Interviewer: The target is a bacterial DUF4365 domain-containing protein, or possibly one domain of it: MFDYGIDGEVEFRDNSGQPSGRKIYVQLKSGNSYLRTRRSDGREIFDVKHERHLEYWLSQPVDVFLVIRQTDERTGEQTIRWMNVTSYLKNRSDKQSRQIVFDGEPLTMKAVWTLRDDYFPRRSSS

The starting minibinder is: MIVSLSDFDSRFLQILFTFSFGDYEFYIFYDKKTNRIYAMVHKKDGSPPPPIFDLNDPSPEDIKEIFEKYDEEDEDILDFFFNLFFKKF

The predicted pose of the binder on its target:
């Protein structure tokens, strides 16, 4: 229904705990059917139904992260991975493809912290 | 474990991130006094006093109470955040 909407945002606070204006948007997909294995190379693929969805993500003022949450049907254990889809779409060679090669990394609080540090590098001269 | 905001000295708190999804905000902060990380769940439209829980020692019972209290609008987003919070850094 709202497949290409933005589900939320993460705002990073600076080293003094103040609002920074640095943020990312998040699109969350929960379910085991969002990724398929492509037979030709074994890569995980997120299929986008409409080209307008890709255009919508690229039009956002900040980077959009695609978050995939999968649940192991046998154990109930969840795996949450995320990928900067804005950067992927900008850097890929086939700009027309509606297939996203999903190379998402585990989403943890440490991963979010690491991304925050990339936005607020400390001054090396001090 | 759920604690009260009055248990903290604001001079030793560092807010690292805020997550905003639907009607909810999650504040992730570090307490320099205890060297622990906490999450505060805030419903934007004036819910009960926001619970704060220690991410280093989460209690399933406290998490379930939060789900029951805040679950009526967006169970999937709340479940996402609680699964994220229970994974070790």
């Amino acid at each position: 229904m709202f497949d290409y909407g933005i589900d939320g945002e993460v705002e990073f606070r600076d080293n003094s705990g103040q609002p920074s204006g640095r943020k990312i948007y998040v699109q969350l997909k929960s379910g085991n059917s969002y990724l398929r294995t492509r037979r030709s190379d074994g890569r995980e693929i997120f299929d986008v139904k409409h080209e307008r969805h890709l255009e919508y993500w690229l039009s956002q003022p900040v980077d959009v992260f695609l978050v995939i949450r999968q649940t192991d049907e046998r154990t109930g254990e969840q795996t949450i991975r995320w990928m900067n889809v804005t950067s992927y779409l900008k850097n890929r060679s086939d700009k027309q493809s509606r297939q996203i090669v999903f190379d998402g990394e585990p989403l943890t609080m440490k991963a979010v912290w690491t991304l925050r540090d990339d936005y607020f590098p400390r001054r090396s001269s001090s | 474990m759920i604690v009260s905001l009055s248990d903290f000295d604001s001079r030793f708190l560092q807010i690292l991130f805020t997550f905003s999804f639907g009607d909810y905000e999650f504040y992730i902060f570090y307490d320099k006094k205890t060297n622990r990380i906490y999450a505060m769940v805030h419903k934007k439209d004036g819910s009960p006093p926001p619970p704060i829980f220690d991410l280093n020692d989460p209690s399933p019972e406290d998490i379930k109470e939060i789900f029951e209290k805040y679950d009526e609008e967006d169970e999937d987003i709340l479940d996402f955040f609680f699964n994220l919070f229970f994974k070790k850094f």

Designer: All structures and outcomes here come from computation, not from experiment.

Interviewer: Binder Gln14, in the first strand, grazes target Asp14, Asn15 and Arg116. Is predicted binding preserved, improved or reduced following Q14Y?

Designer: Reduced. The tyrosine rests against target Ser16, which doesn't explain the drop. We keep the glutamine.

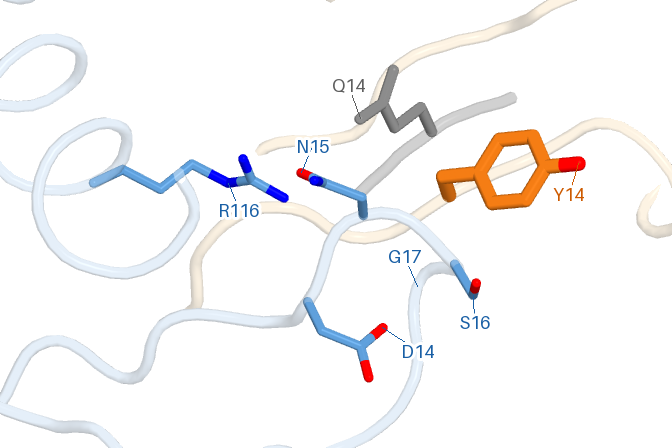
Q14Y near target Asp14, Asn15, Ser16 and Arg116, with the old side chain gray, the new one orange and target residues blue. These views use one predicted model apiece and draw its polar contacts as dashes; only those that persist from model to model count as bonds in the text.

Interviewer: In the binder's second helix, Phe80 sits against target Leu28, Val67, Arg69, Ile80 and Leu107, and Leu84 against Leu107 and Thr108. Would F80N/L84M make a stronger or weaker predicted binder?

Designer: Weaker, with no reliable pose. A small polar asparagine probably suits that largely hydrophobic patch poorly, though the methionine may share the blame.

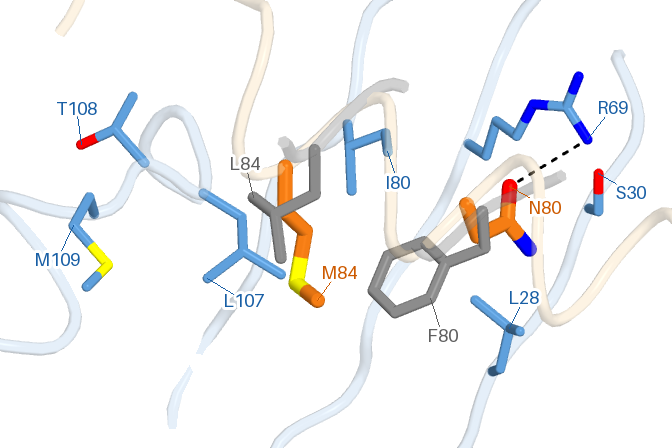
F80N/L84M with target Leu28, Arg69, Ile80, Leu107 and Thr108.

Interviewer: Binder Leu16 and Ser20 make backbone hydrogen bonds with target Arg13 and Glu9, and Leu16 also touches Trp113. Would L16F/S20N be expected to outcompete the baseline?

Designer: Yes, plausibly. Both backbone bonds remain, the phenylalanine reaches target Arg116 as well as Trp113, and the asparagine leans on Glu9. Either addition could help. This variant becomes the baseline.

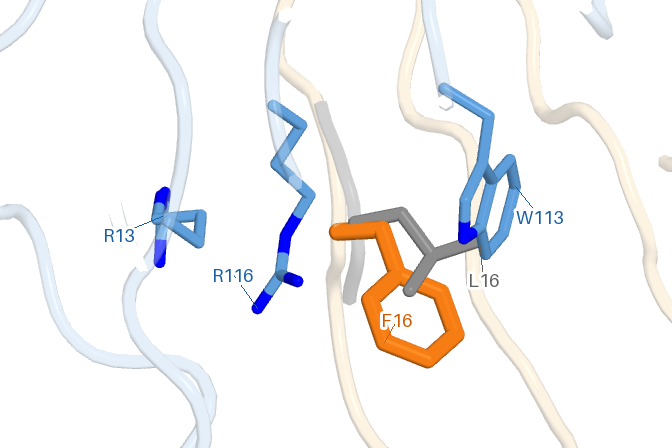
L16F with target Arg13, Trp113 and Arg116.

Interviewer: Binder Thr18 pairs with the backbone of target Glu11 and hydrogen-bonds to Arg13, while Asn20 pairs with Glu9. What happens to predicted binding with T18S/N20P?

Designer: It is greatly reduced, and the pose becomes uncertain. Proline lacks the amide hydrogen used in strand pairing, so it likely disrupts the sheet the two proteins share. The serine's part can't be separated.

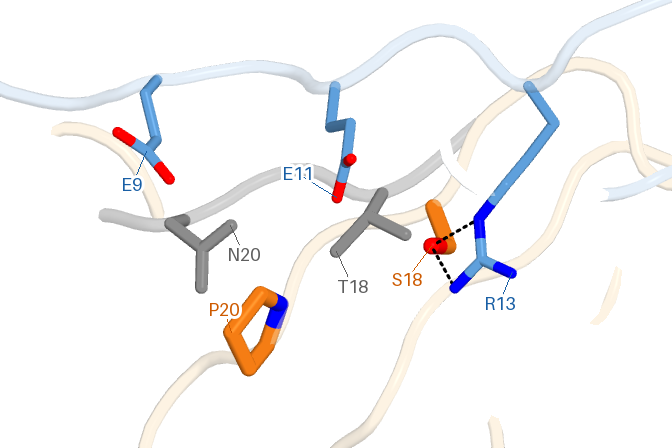
T18S/N20P with target Glu9, Glu11 and Arg13.

Interviewer: Binder Phe17 touches target Phe12, Met109, Val112, Trp113 and Arg116, and Leu84 touches Leu107, Thr108 and Met109. Does F17L/L84F come out stronger or weaker in the prediction?

Designer: Weaker. The leucine keeps only Phe12 and Val112, while the new phenylalanine adds Val112. Binder Asp76 also loses a hydrogen bond to target Ser30. Extra bulk at 84 might shift the helix, but neither swap is isolated.

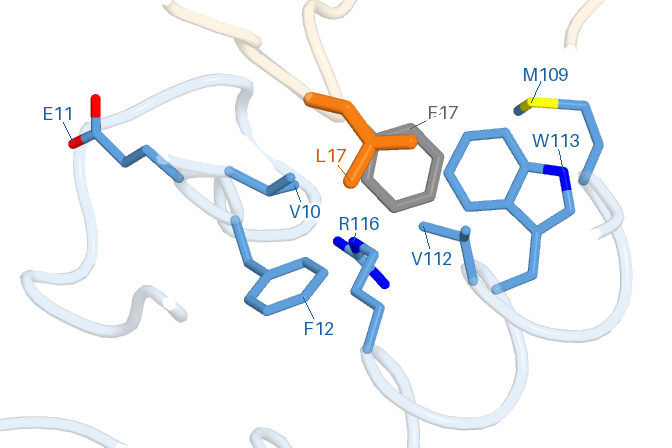
F17L with target Phe12, Met109, Val112, Trp113 and Arg116.

Interviewer: Binder Lys87, in the second helix, only brushes target Glu77 and Gln78. Would K87Q be predicted to beat the baseline?

Designer: Plausibly not; they look evenly matched. The glutamine brushes target Thr108 and Met109 instead, and binder Asp76 again loses its bond to Ser30. Such glancing contacts seem to matter little. The lysine stays.

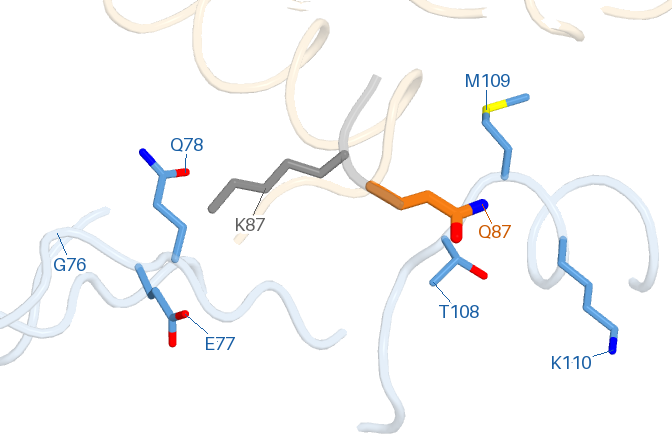
K87Q with target Glu77, Gln78, Thr108 and Met109.

Interviewer: In the first strand, binder Phe19 lies on target Val10, and Phe21 on Asp7, Gly8 and Val26. Does F19I/F21K preserve, improve or reduce modelled binding?

Designer: It reduces it sharply, leaving no dependable pose. Both rings go at once, and a lysine is probably a poor cover for Val26, even with Asp7 nearby.

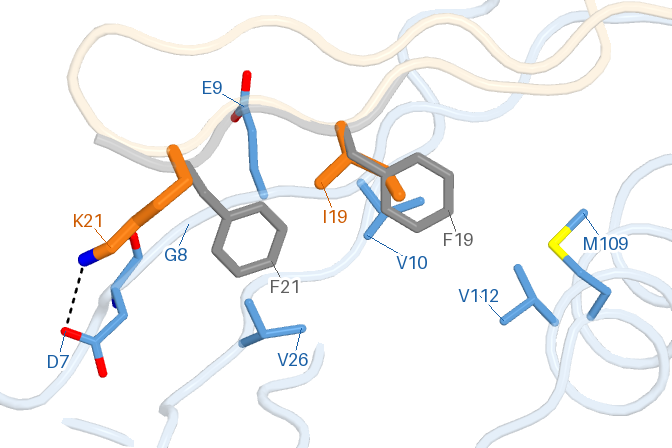
F19I/F21K with target Asp7, Gly8, Val10 and Val26.

Interviewer: Binder Asp79, on the second helix, forms a salt bridge with target Arg69 and a hydrogen bond with Gln78. Would you expect D79L to bind more strongly or more weakly?

Designer: More weakly. Leucine still touches Arg69 but can make neither polar interaction, which likely accounts for the loss.

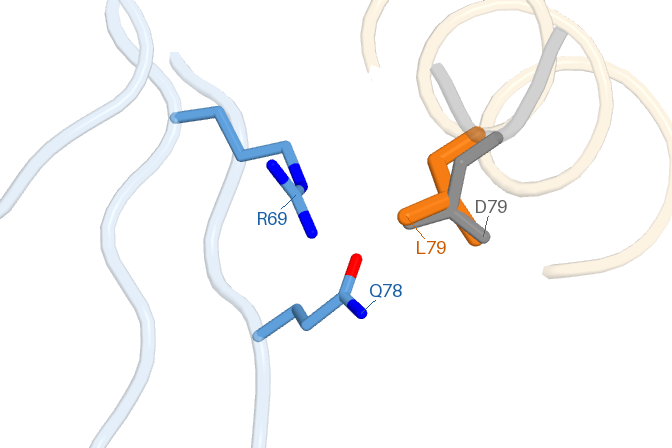
D79L with target Arg69 and Gln78.

Interviewer: Binder Phe17 covers the patch around target Phe12 and Val112, and Phe85 touches Met109. Would F17D/F85Y outcompete the baseline in the model?

Designer: No, it would plausibly lose by a wide margin, and it has no trustworthy pose. Burying a carboxylate among hydrophobic side chains is the likely cost, though the tyrosine may contribute.

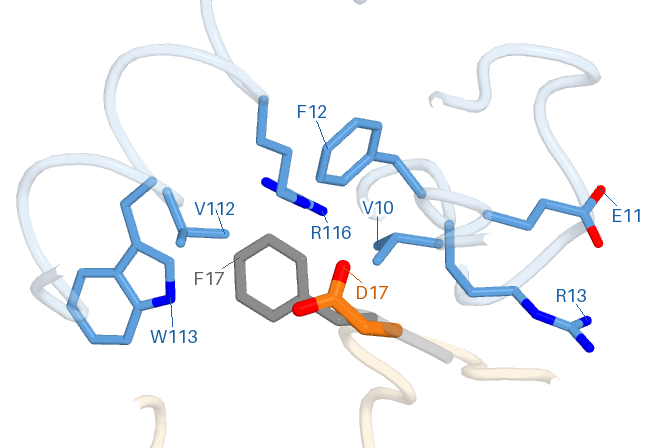
F17D with target Phe12, Val112, Trp113 and Arg116.

Interviewer: Binder Ile37, in the third strand, touches target Trp113. Is predicted binding preserved, improved or reduced following I37H?

Designer: Improved. Histidine touches the same tryptophan, so the contacts offer no clear explanation, though its flat ring may fit the indole better. His37 joins the baseline.

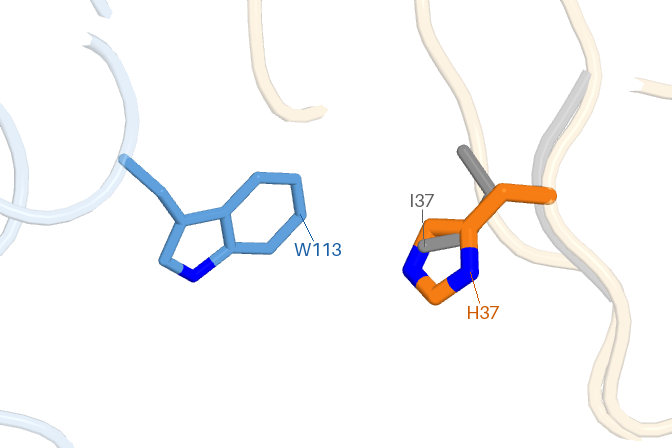
I37H with target Trp113.

Interviewer: Binder Phe17 still spans target Phe12, Met109, Val112, Trp113 and Arg116. Is F17V alone a stronger or weaker predicted binder?

Designer: Neither; it is comparable. Valine keeps only Phe12 and Val112, but binder Phe19 gains contact with target Val112, and binder Asn83 with target Gln78. Valine's preference for strands may also compensate. So the ring looks dispensable, and its loss alone is a doubtful explanation for F17L/L84F. The baseline keeps Phe17.

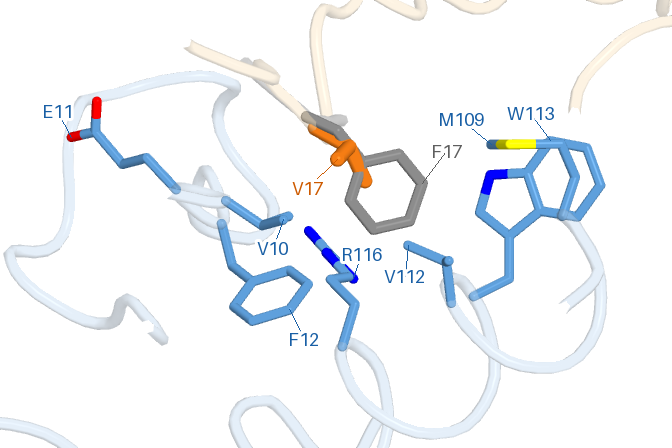
F17V with target Phe12, Met109, Val112, Trp113 and Arg116.

Interviewer: Take that swap of Phe17 and also replace binder Phe21, which covers target Asp7, Gly8 and Val26. Would F17V/F21I be expected to outcompete the baseline?

Designer: No, it would plausibly lose badly. Valine behaves as before, but isoleucine reaches only Val26. Binder Phe19, Asn20 and His37 also lose their packing with target Met109, Glu9 and Trp113, respectively. Since F17V alone is neutral, suspicion falls on F21I.

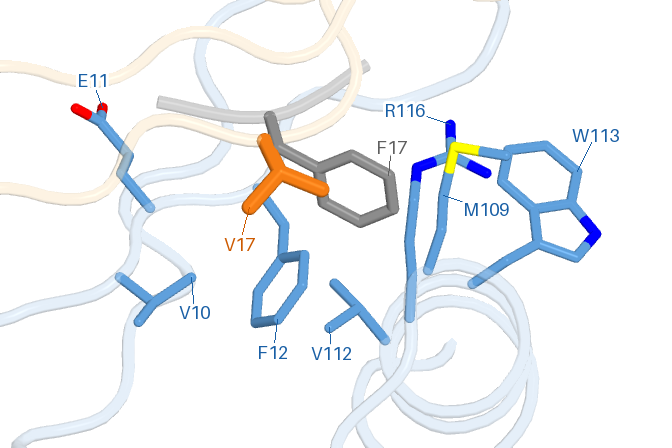
F17V, from the F17V/F21I variant, with target Phe12, Val112 and Trp113.

Interviewer: Binder Thr18 pairs with the backbone of target Glu11, and Lys88, late in the second helix, has no lasting contact. How does T18V/K88Y affect predicted binding?

Designer: It improves it. Valine keeps the pairing, and the tyrosine lies against target Met109 and hydrogen-bonds to Trp113, although binder His37 loses touch with that tryptophan. The tyrosine's contacts are a plausible reason, but valine may also steady the strand. Both enter the baseline.

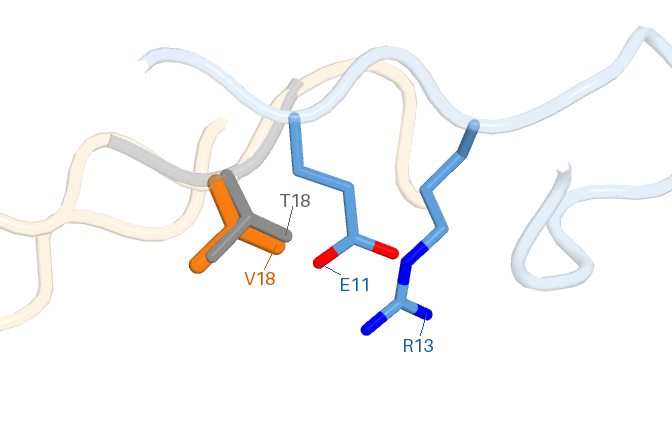
T18V with target Glu11 and Arg13.

Interviewer: Binder Gly22, in a loop, skims target Asp7, and Leu84 touches Leu107, Thr108 and Met109. Would you call G22K/L84V stronger or weaker, as modelled?

Designer: Much weaker. The lysine only skims Asp7 too, and valine retains just Leu107. Binder Phe19 loses target Met109, and binder Phe21 loses Gly8 and Val26. The shorter side chain may leave a gap, or the loop may need glycine's flexibility.

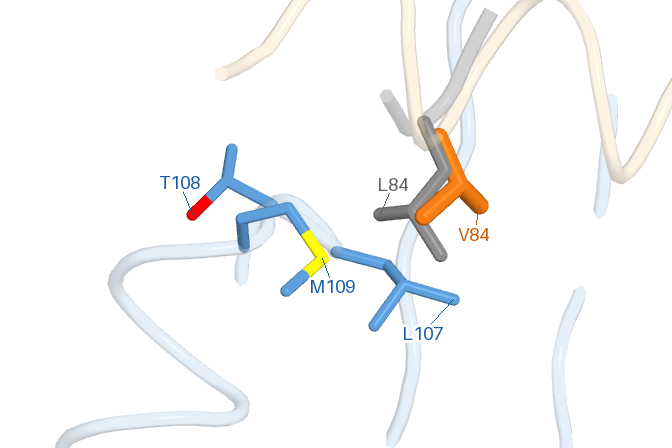
L84V with target Leu107, Thr108 and Met109.

Interviewer: Binder Phe21 lies over target Asp7, Gly8 and Val26. Would F21I by itself be predicted to outcompete the baseline?

Designer: No, it would plausibly fall far behind. Isoleucine holds only Val26, and binder Tyr88 loses its hydrogen bond to target Trp113. This isolates position 21. A flat ring can probably settle over Gly8, which has no side chain, where a shorter, branched residue cannot.

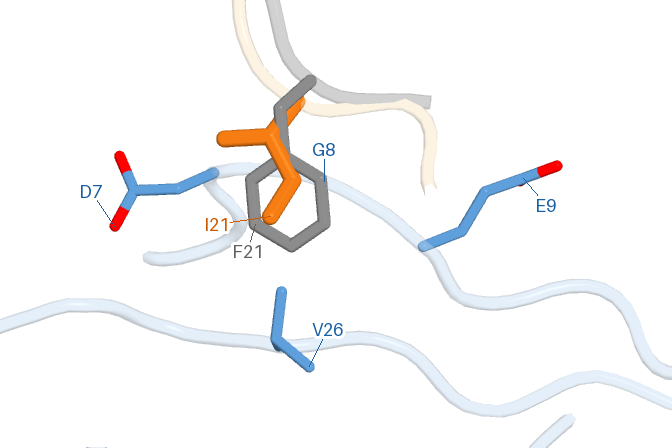
F21I with target Asp7, Gly8 and Val26.

Interviewer: Next to that same Phe21, binder Asn20 pairs with target Glu9. Is predicted binding preserved, improved or reduced following N20E/F21I?

Designer: Greatly reduced. The glutamate keeps the backbone bond but puts negative charge beside Glu9, and isoleucine shifts to target Leu28. Binder Tyr88 trades target Met109 and Trp113 for Thr108, and binder Asp79 loses its bond to Gln78. Repulsion may hurt, but F21I is already very costly alone.

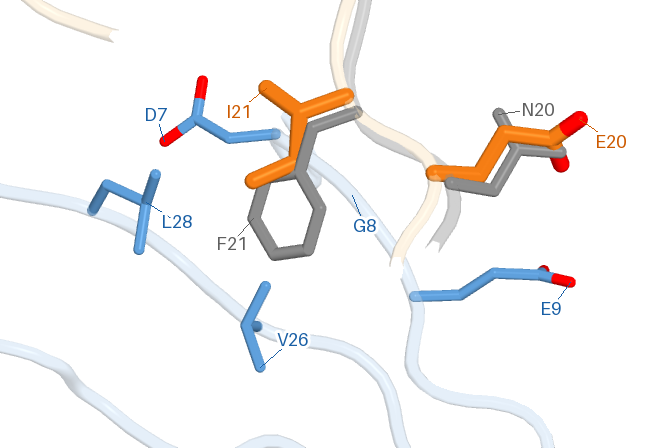
N20E/F21I with target Asp7, Gly8, Glu9, Val26 and Leu28.

Interviewer: Binder Phe85, on the second helix, touches target Met109. Does F85L give a stronger or weaker predicted binder?

Designer: Weaker. Leucine makes no consistent target contact, and binder Tyr88 loses its bond to target Trp113. The ring seems needed to reach the methionine.

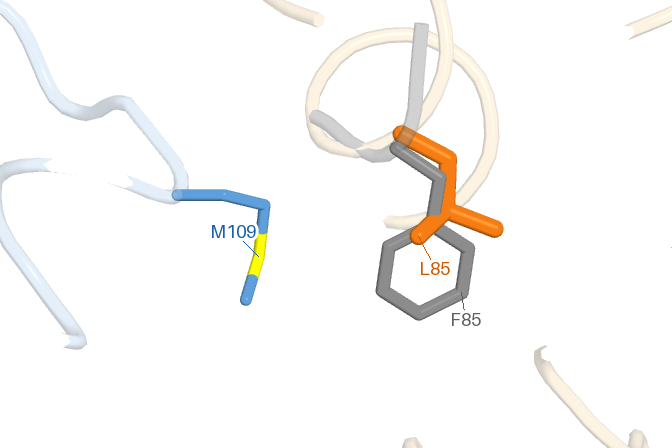
F85L with target Met109.

Interviewer: Binder Phe16 pairs with the backbone of target Arg13 and touches Trp113 and Arg116, while Phe17 covers the patch around Phe12 and Val112. Would F16E/F17V be expected to outcompete the baseline?

Designer: Yes, plausibly. The glutamate keeps the pairing, hydrogen-bonds to target Trp113 and forms a salt bridge with Arg122. Valine holds Phe12 and Val112. Binder Phe19 gains target Val112, and binder Ile28 and His37 gain Trp113, though Tyr88 loses its hydrogen bond there. F17V was neutral on an earlier baseline, which points to the glutamate suiting this arginine-rich edge, but the swaps may cooperate. Both are carried forward.

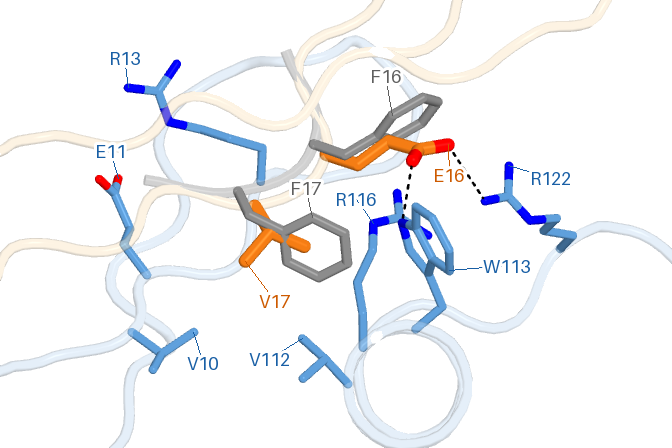
F16E/F17V with target Arg13, Val112, Trp113, Arg116 and Arg122.

Interviewer: Binder Val18 pairs with target Glu11, and Leu55, in a loop, touches Trp113. Does V18A/L55F preserve, improve or reduce modelled binding?

Designer: It reduces it heavily. Alanine keeps the backbone bond, the new phenylalanine sits on target Met109 instead, and binder Phe89 picks up Trp113. Alanine may weaken the strand, or the ring may disturb packing around the tryptophan. The baseline stands.

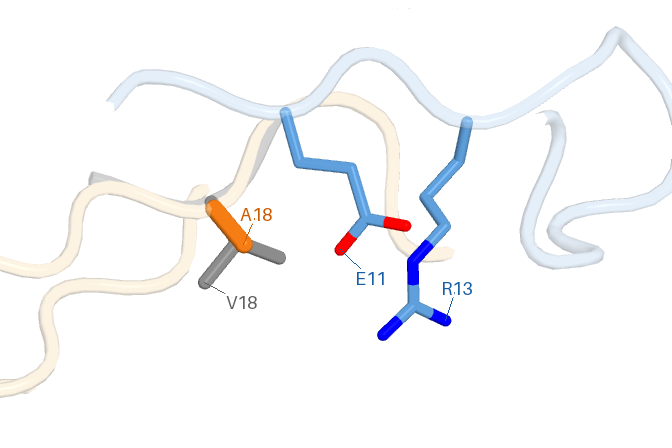
V18A with target Glu11 and Arg13.

Interviewer: Which design is best overall?

Designer: The one carrying L16E/F17V/T18V/S20N/I37H/K88Y relative to the start. It is predicted to bind far better, with a confidently modelled interface: MIVSLSDFDSRFLQIEVVFNFGDYEFYIFYDKKTNRHYAMVHKKDGSPPPPIFDLNDPSPEDIKEIFEKYDEEDEDILDFFFNLFFKYF

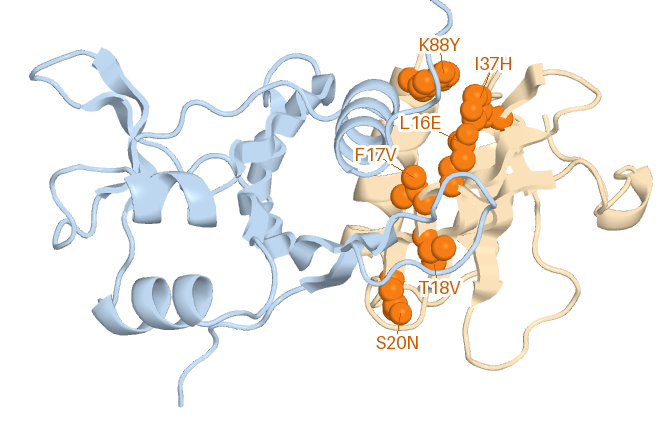
The final complex, with the target pale blue, the binder pale orange and side chains that differ from the start as orange spheres.

Interviewer: What does this target want from a binder?

Designer: The predictions favor a strand whose positions 16, 18 and 20 pair with the backbone of target Arg13, Glu11 and Glu9. Binder Glu16 suits target Trp113 and Arg122, and position 17 takes valine or phenylalanine against Phe12 and Val112. The best design keeps Phe19 on target Val10, and the clearest requirement is binder Phe21 over target Gly8 and Val26.

On the helix, they favor binder Phe80 and Leu84 against the hydrophobic surface around target Leu107, Phe85 on Met109, and an acid at 79 facing Arg69. Binder His37 and Tyr88 help surround target Trp113.

They argue against shrinking the rings at binder positions 21 and 85, removing the charge at 79, or putting tyrosine at 14. Less certainly, because these swaps came in pairs, they disfavor proline or alanine at the strand's pairing positions, an acid at 17 or 20, and a small polar residue at 80.